# Mutating a nanobody against a probable Fe2+ transport protein from Clostridia

Target sequence: MLKKGGIVLPLSMLPPGKKAVVVDIIGGESIRRRLIDMGIVRGVEILVVKNDVGPLIVGVGEMRFALGFGMAQKILVEEL

Starting nanobody, numbered sequentially along its chain: QVQLVESGGGLVQAGGSLRLSCAASGYTSSIYQMGWFRQAPGKEREGVAAMSMASGRTLYADSVKGRFTISRDKGKNTVYLQMDSLKPEDTATYYCAALRRLRSGSYIWQWGQGTQVTVSS

In silico complex, binder last:
């Protein structure tokens, strides 16, 4: 568990292999609903599996999802 | 509302240095974090460096670690990005960003208008 005052960044900035907790989702209801369907809501732990060229590959529990860069930019996380 | 004013961009030869600054004004007590993003033509905007205003913790993109340093004036909402050992790959528009935390717990980005950095080989 990281200390208070940790760095909050878009998920798109998180290096591969890092874990983070969702602290907010920036966007309208359409984006929020799509992320909720993937289990991505405030308080959920996300693992960045791949973050190079193309979509990000992220893990939520045992599940893996591809996220477009634009969508990943809207997910704010705090690195663990 | 928060306003951000960047300065310090320009044209520099590879291996050179530049220092960017960003002064925040307005409702600055809401600022949780300040940092720098960049965007090159044809690429997505990417994070470069960030600093928590509460803790002073920093984070850097792997591509700039060891070459770029984010800092601030104590007691002020002005942050700097010292960019050393510049490479042509660092050519981009650099945006200052402030992450505001609302009383609700929600976050809002505030962006500057950007300053161009061009690194010639």
């Amino acid at each position: 568990m990281l200390k208070k005052g940790g760095i909050v960044l878009p998920l798109s900035m998180l290096p591969p292999g890092k874990k983070a907790v969702v602290v907010d989702i920036i966007g309208g209801e359409s984006i929020r609903r799509r992320l909720i369907d993937m289990g991505i809501v405030r308080g959920v732990e996300i693992l960045v599996v791949k973050n190079d060229v193309g979509p990000l590959i992220v893990g939520v529990g045992e599940m893996r999802f591809a996220l477009g860069f634009g969508m990943a930019q809207k997910i704010l996380v705090e690195e663990l | 509302q928060v306003q951000l004013v960047e300065s310090g961009g320009g044209l520099v030869q590879a291996g050179g240095s530049l220092r960017l600054s960003c002064a925040a004004s307005g409702y600055t007590s809401s600022i949780y974090q300040m940092g720098w993003f960049r965007q090159a033509p044809g690429k997505e905007r990417e994070g470069v460096a960030a600093m928590s205003m509460a803790s002073g913790r920093t984070l850097y993109a792997d591509s700039v670690k060891g070459r770029f340093t984010i800092s601030r004036d104590k007691g002020k909402n002005t942050v700097y990005l010292q960019m050393d050992s510049l490479k042509p790959e660092d050519t981009a528009t650099y945006y200052c960003a402030a992450l505001r935390r609302l009383r609700s717990g929600s976050y809002i980005w505030q962006w500057g208008q950007g300053t161009q950095v061009t690194v010639s080989s």

All structures and binding outcomes here were computed, and none was measured.

## Tyr32 to Leu, Gln33 to Trp

In the binder's CDR1, Tyr32 lay against target Gly5 and Val8, and Gln33 against target Ile7. They hydrogen-bonded to the target backbone at Gly6 and Val8, respectively. Introducing Leu and Trp brought a steep decline in predicted binding. No reliable pose emerged, perhaps because those bonds were lost.

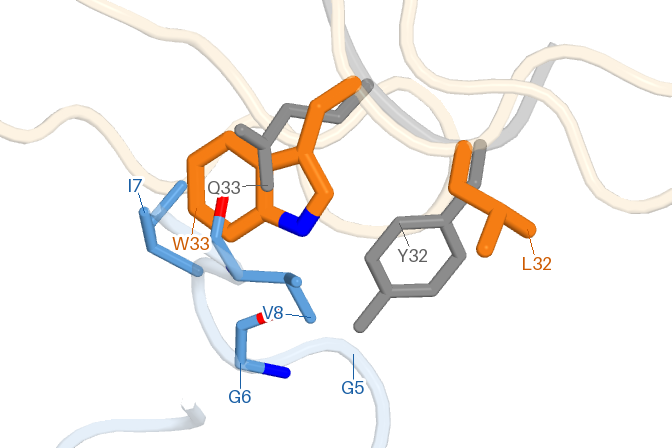
Tyr32 to Leu and Gln33 to Trp overlaid on the earlier pose, with old side chains gray, new ones orange and target Gly5 through Val8 blue. In every panel, a dashed line is a polar contact in that particular model; the description keeps to bonds found in a majority of the models.

## Ser55 to Gly, Arg57 to Phe, Thr58 to Glu

In CDR2, Ser55 hydrogen-bonded to the backbone of target Gly5, while Arg57 and Thr58 grazed target Ile7. This candidate showed a large loss of predicted affinity. Its placement was uncertain, and no single mutation could be blamed.

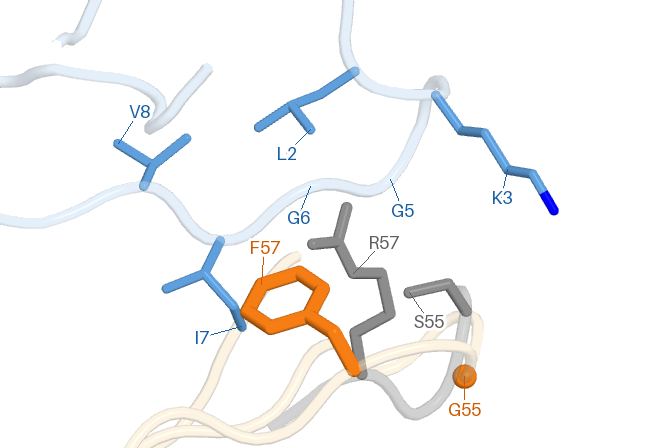
Ser55 to Gly and Arg57 to Phe overlaid on the earlier pose, near target Gly5 through Val8.

## Leu59 to Phe

Leu59 in CDR2 rested on target Ile7. With Phe there, predicted affinity improved, and the candidate became the running best. The ring reached target Ile7, Leu9 and Met13, probably covering this hydrophobic patch more fully, although binder Ala50 lost its contact with Ile7.

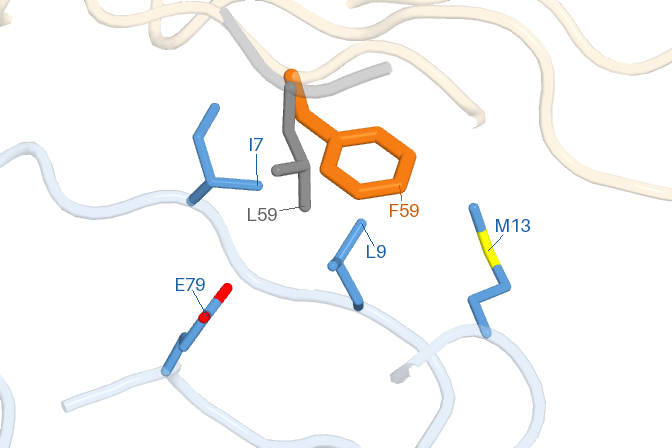
Leu59 to Phe beside target Ile7, Leu9 and Met13.

## Phe59 to Leu, Ser106 to Arg, Tyr107 to Leu

Phe59 covered the hydrophobic patch. In CDR3, Ser106 grazed target Asp24, while Tyr107 met target Val23, Asp24 and Leu76. After these mutations, the modelled interface was plausibly far less stable, with no dependable pose. Since the starting design tolerated Leu59, the CDR3 changes probably contributed.

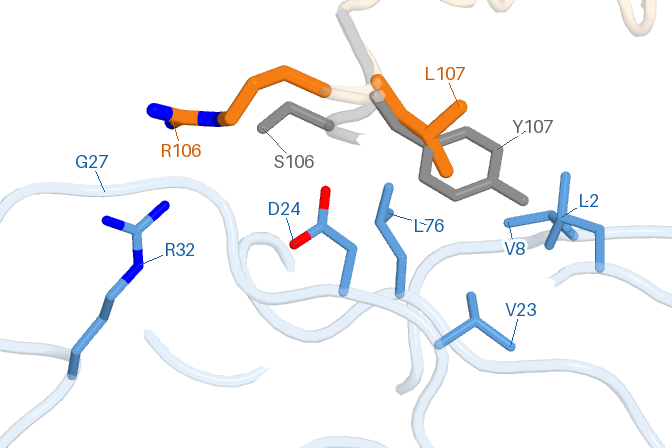
Ser106 to Arg and Tyr107 to Leu near target Val23, Asp24 and Leu76.

## Ser52 to Phe

Ser52 in CDR2 sat against target Gly5 and hydrogen-bonded to its backbone. The predicted verdict on Phe was a severely impaired binder. No pose could be trusted; the ring could not supply serine's bond and was probably too bulky.

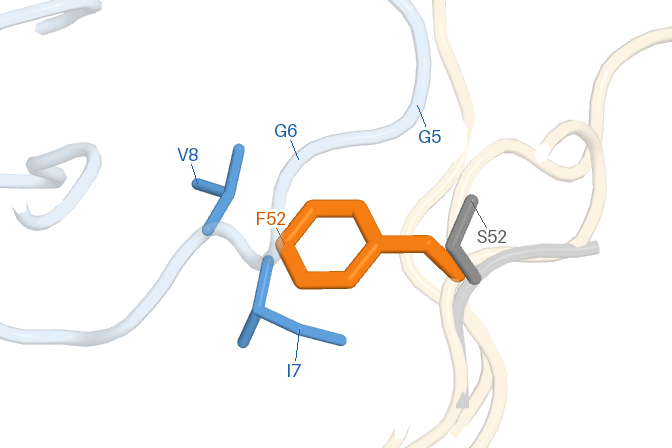
Ser52 to Phe overlaid on the earlier pose, beside target Gly5 through Val8.

## Ser52 to Val

Replacing the same hydrogen-bonding serine with Val brought a decline in predicted binding. Val touched target Gly5 and Ile7, but neither it nor binder Ser55 bonded to the Gly5 backbone. Nonpolar contact apparently could not replace the hydroxyl.

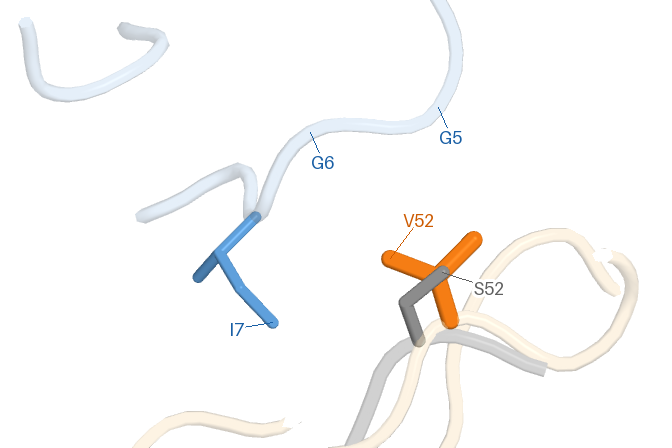
Ser52 to Val beside target Gly5, Gly6 and Ile7.

## Ser55 to Thr

Binder Ser55 both touched and hydrogen-bonded to target Gly5. The Thr candidate had about the same predicted affinity and was not carried forward. Thr only brushed Gly5, suggesting that this position's bond was dispensable.

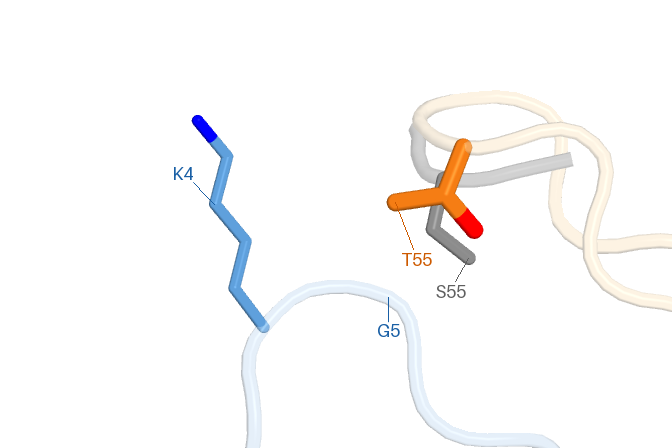
Ser55 to Thr beside target Lys4 and Gly5.

## Tyr32 to Lys, Ser52 to Ala, Arg101 to Leu

Binder Tyr32 and Ser52 bonded to the target backbone at Gly6 and Gly5, while Arg101 in CDR3 skimmed target Leu2. With Lys, Ala and Leu installed, predicted affinity worsened sharply. No credible pose remained, possibly because both backbone bonds were at stake together.

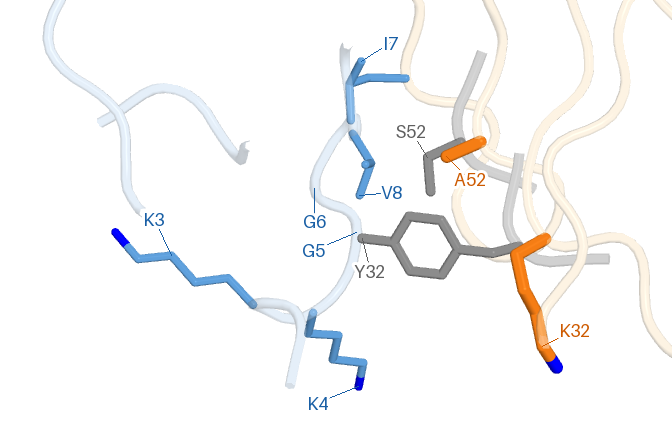
Tyr32 to Lys and Ser52 to Ala near target Lys3 through Val8.

## Gln33 to Asn, Phe59 to Leu, Trp109 to Phe

Binder Gln33 bonded to target Val8, Phe59 covered the hydrophobic patch, and Trp109 in CDR3 met target Pro10 and Leu76. With all three side chains reduced, the modelled interface was plausibly much less stable. Without a reliable pose, their separate effects remained unclear.

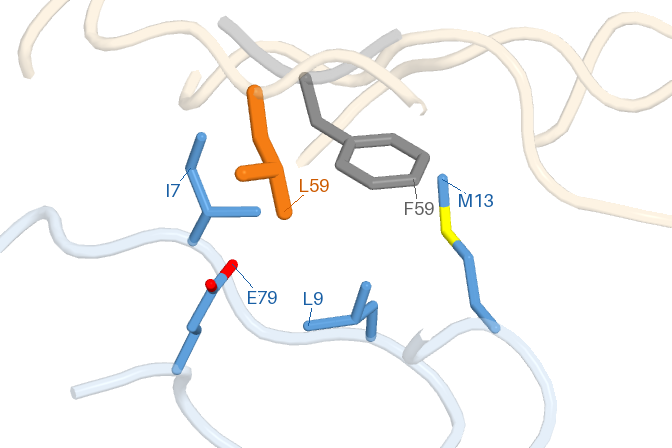
Phe59 to Leu beside target Ile7, Leu9 and Met13.

## Ser106 to Asp

Binder Ser106 made only glancing contact with target Asp24. The Asp candidate was predicted to be an impaired binder. Its carboxylate lay close to that of Asp24, making charge repulsion the likely cause.

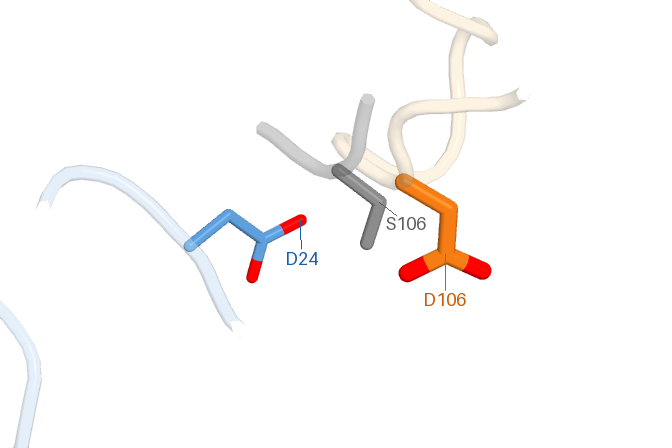
Ser106 to Asp beside target Asp24.

## Tyr32 to Asn, Phe59 to Leu

Binder Tyr32 lay along target Gly5, Gly6 and Val8, and Phe59 on the hydrophobic patch. Introducing Asn and Leu produced a steep decline in predicted binding. The pose was unresolved. As Leu59 had been tolerated before, losing the tyrosine probably mattered.

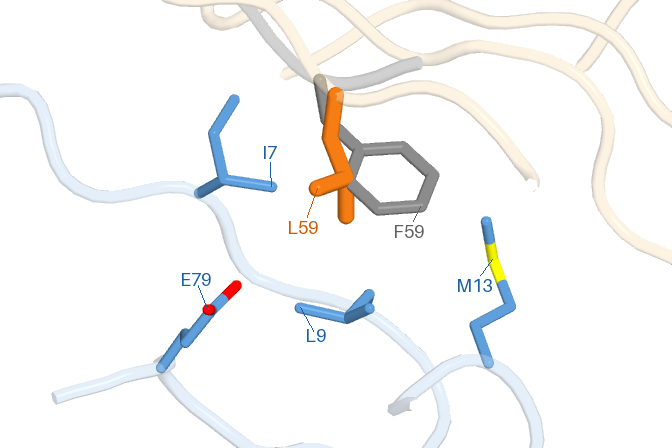
Phe59 to Leu near target Ile7, Leu9, Met13 and Glu79.

## Ala54 to Ser, Tyr107 to Phe

Ala54 in CDR2 grazed target Gly5, while binder Tyr107 met target Val23 and Leu76 and made a backbone hydrogen bond with target Asp24. This candidate gained predicted affinity and became the running best. Phe107 kept those contacts and added target Leu2, as did binder Tyr32, while Ser54 stayed peripheral. A less polar ring may have suited these largely hydrophobic neighbours, but neither mutation was tested alone.

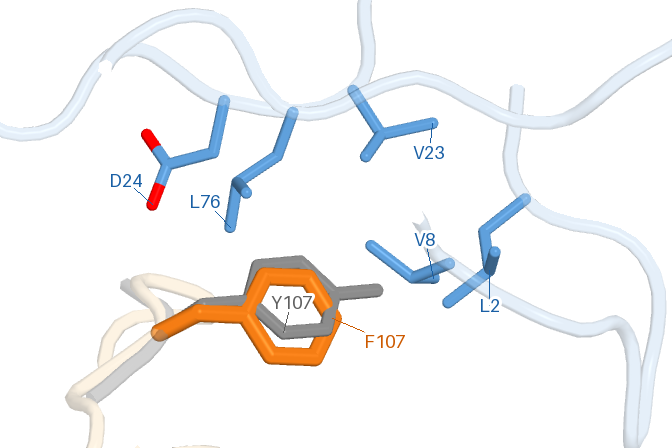
Tyr107 to Phe among target Leu2, Val23, Asp24 and Leu76.

## Met51 to Phe, Ser106 to Arg, Trp109 to Tyr

Met51 in CDR2 brushed target Ile7, binder Ser106 grazed target Asp24, and binder Trp109 rested on target Pro10 and Leu76. With Phe, Arg and Tyr in place, predicted affinity improved, and all three entered the running best.

Arg106 formed a salt bridge with target Asp24 and a hydrogen bond to the backbone of target Ile25, despite the nearby positive charge of target Arg32. Tyr109 shifted to target Ile26, and Phe51 remained marginal. The salt bridge was a plausible contributor, given the penalty for Asp106, though its effect was not isolated.

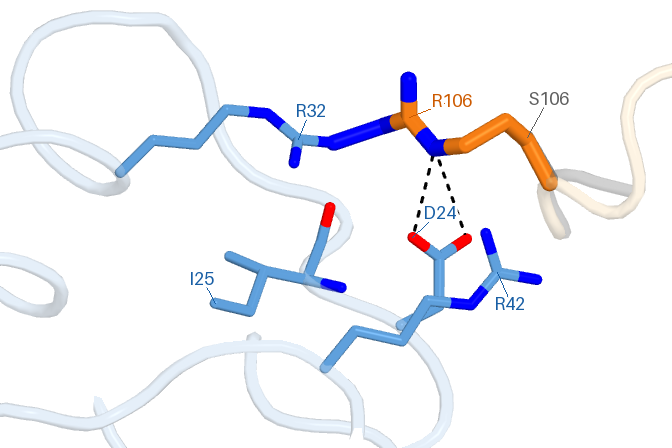
Ser106 to Arg near target Asp24, Ile25 and Arg32.

## Ala50 to Val, Arg57 to Ala, Phe59 to Asp

These CDR2 residues all touched target Ile7, and Phe59 also reached target Leu9, Met13 and Leu14. After the mutations, the modelled interface was plausibly less stable. Val50 added target Leu9 and Ala57 retained Ile7, but Asp59 kept only Leu9 and approached target Glu79. Lost hydrophobic cover and charge repulsion may both have contributed.

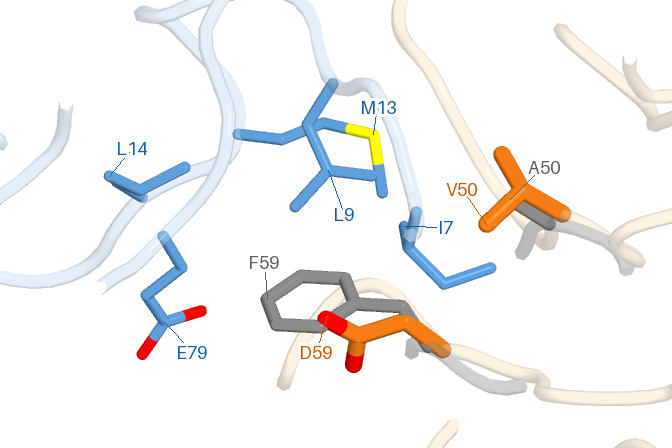
Ala50 to Val and Phe59 to Asp near target Ile7, Leu9, Met13 and Glu79.

## Arg100 to Lys

Arg100 in CDR3 had no persistent contact with the target. The predicted verdict on Lys was a roughly equivalent binder, and the running best stood. Lys made no lasting contact either, which probably explained the result.

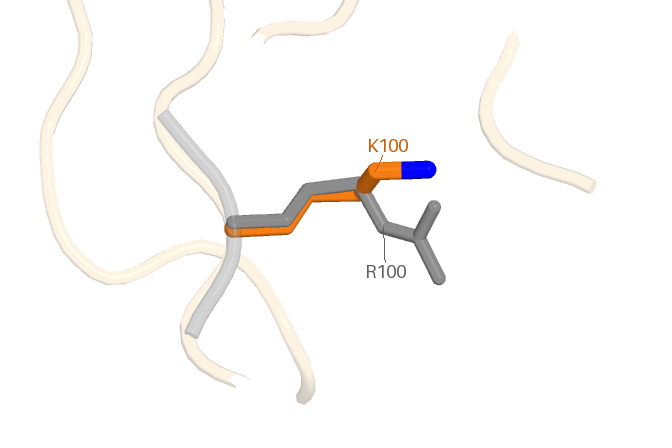
Arg100 to Lys, with no target residue close enough to draw.

## Ser55 to Asp, Arg106 to Asp

Binder Ser55 bonded to target Gly5, and binder Arg106 paired with target Asp24. Introducing Asp at both positions caused a large decline in predicted binding. No reliable pose emerged. Reversing the charge at 106 probably turned attraction into repulsion, though Asp55 may have added to the loss.

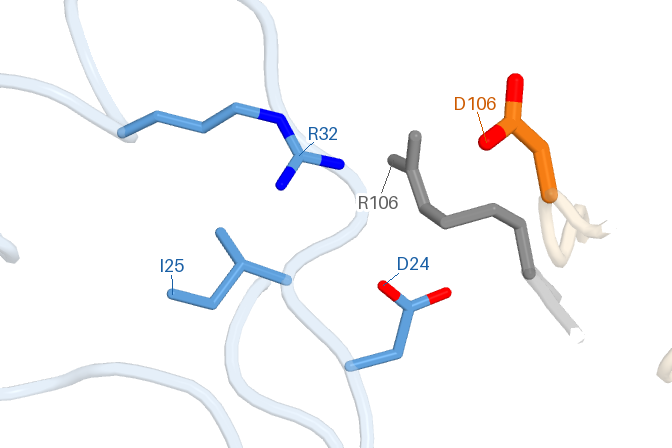
Arg106 to Asp overlaid on the earlier pose, near target Asp24, Ile25 and Arg32.

## The final design and what the target favored

The best design carried Met51 to Phe, Ala54 to Ser, Leu59 to Phe, Ser106 to Arg, Tyr107 to Phe and Trp109 to Tyr. It was predicted to bind far better than the start, with a confidently modelled interface.

Final sequence: QVQLVESGGGLVQAGGSLRLSCAASGYTSSIYQMGWFRQAPGKEREGVAAFSMSSGRTFYADSVKGRFTISRDKGKNTVYLQMDSLKPEDTATYYCAALRRLRSGRFIYQWGQGTQVTVSS

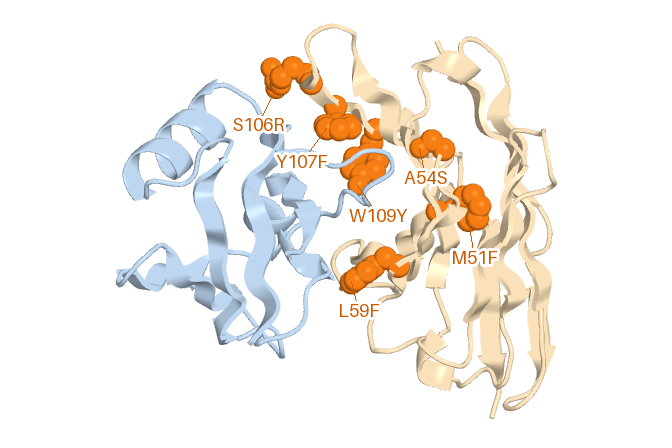
The final complex, with the target pale blue, the binder pale orange and the mutated side chains as orange spheres.

The predictions favored a binder that held the target's Gly5 to Val8 loop by hydrogen bonds to its backbone from Tyr32, Gln33 and Ser52. The case for a small hydroxyl side chain at 52 was the most direct, since the CDR1 residues changed only in combinations. The predictions also favored Phe59 over the target's Ile7, Leu9 and Met13 patch and, with less certain individual credit, a nonpolar ring at 107 and a positive Arg106 facing target Asp24.

Conservative changes at binder positions 55 and 100 were tolerated. The predictions disfavored bulky or branched nonpolar residues at 52, an acid at 106, and combinations that removed the aromatic rings at 32, 59 or 107.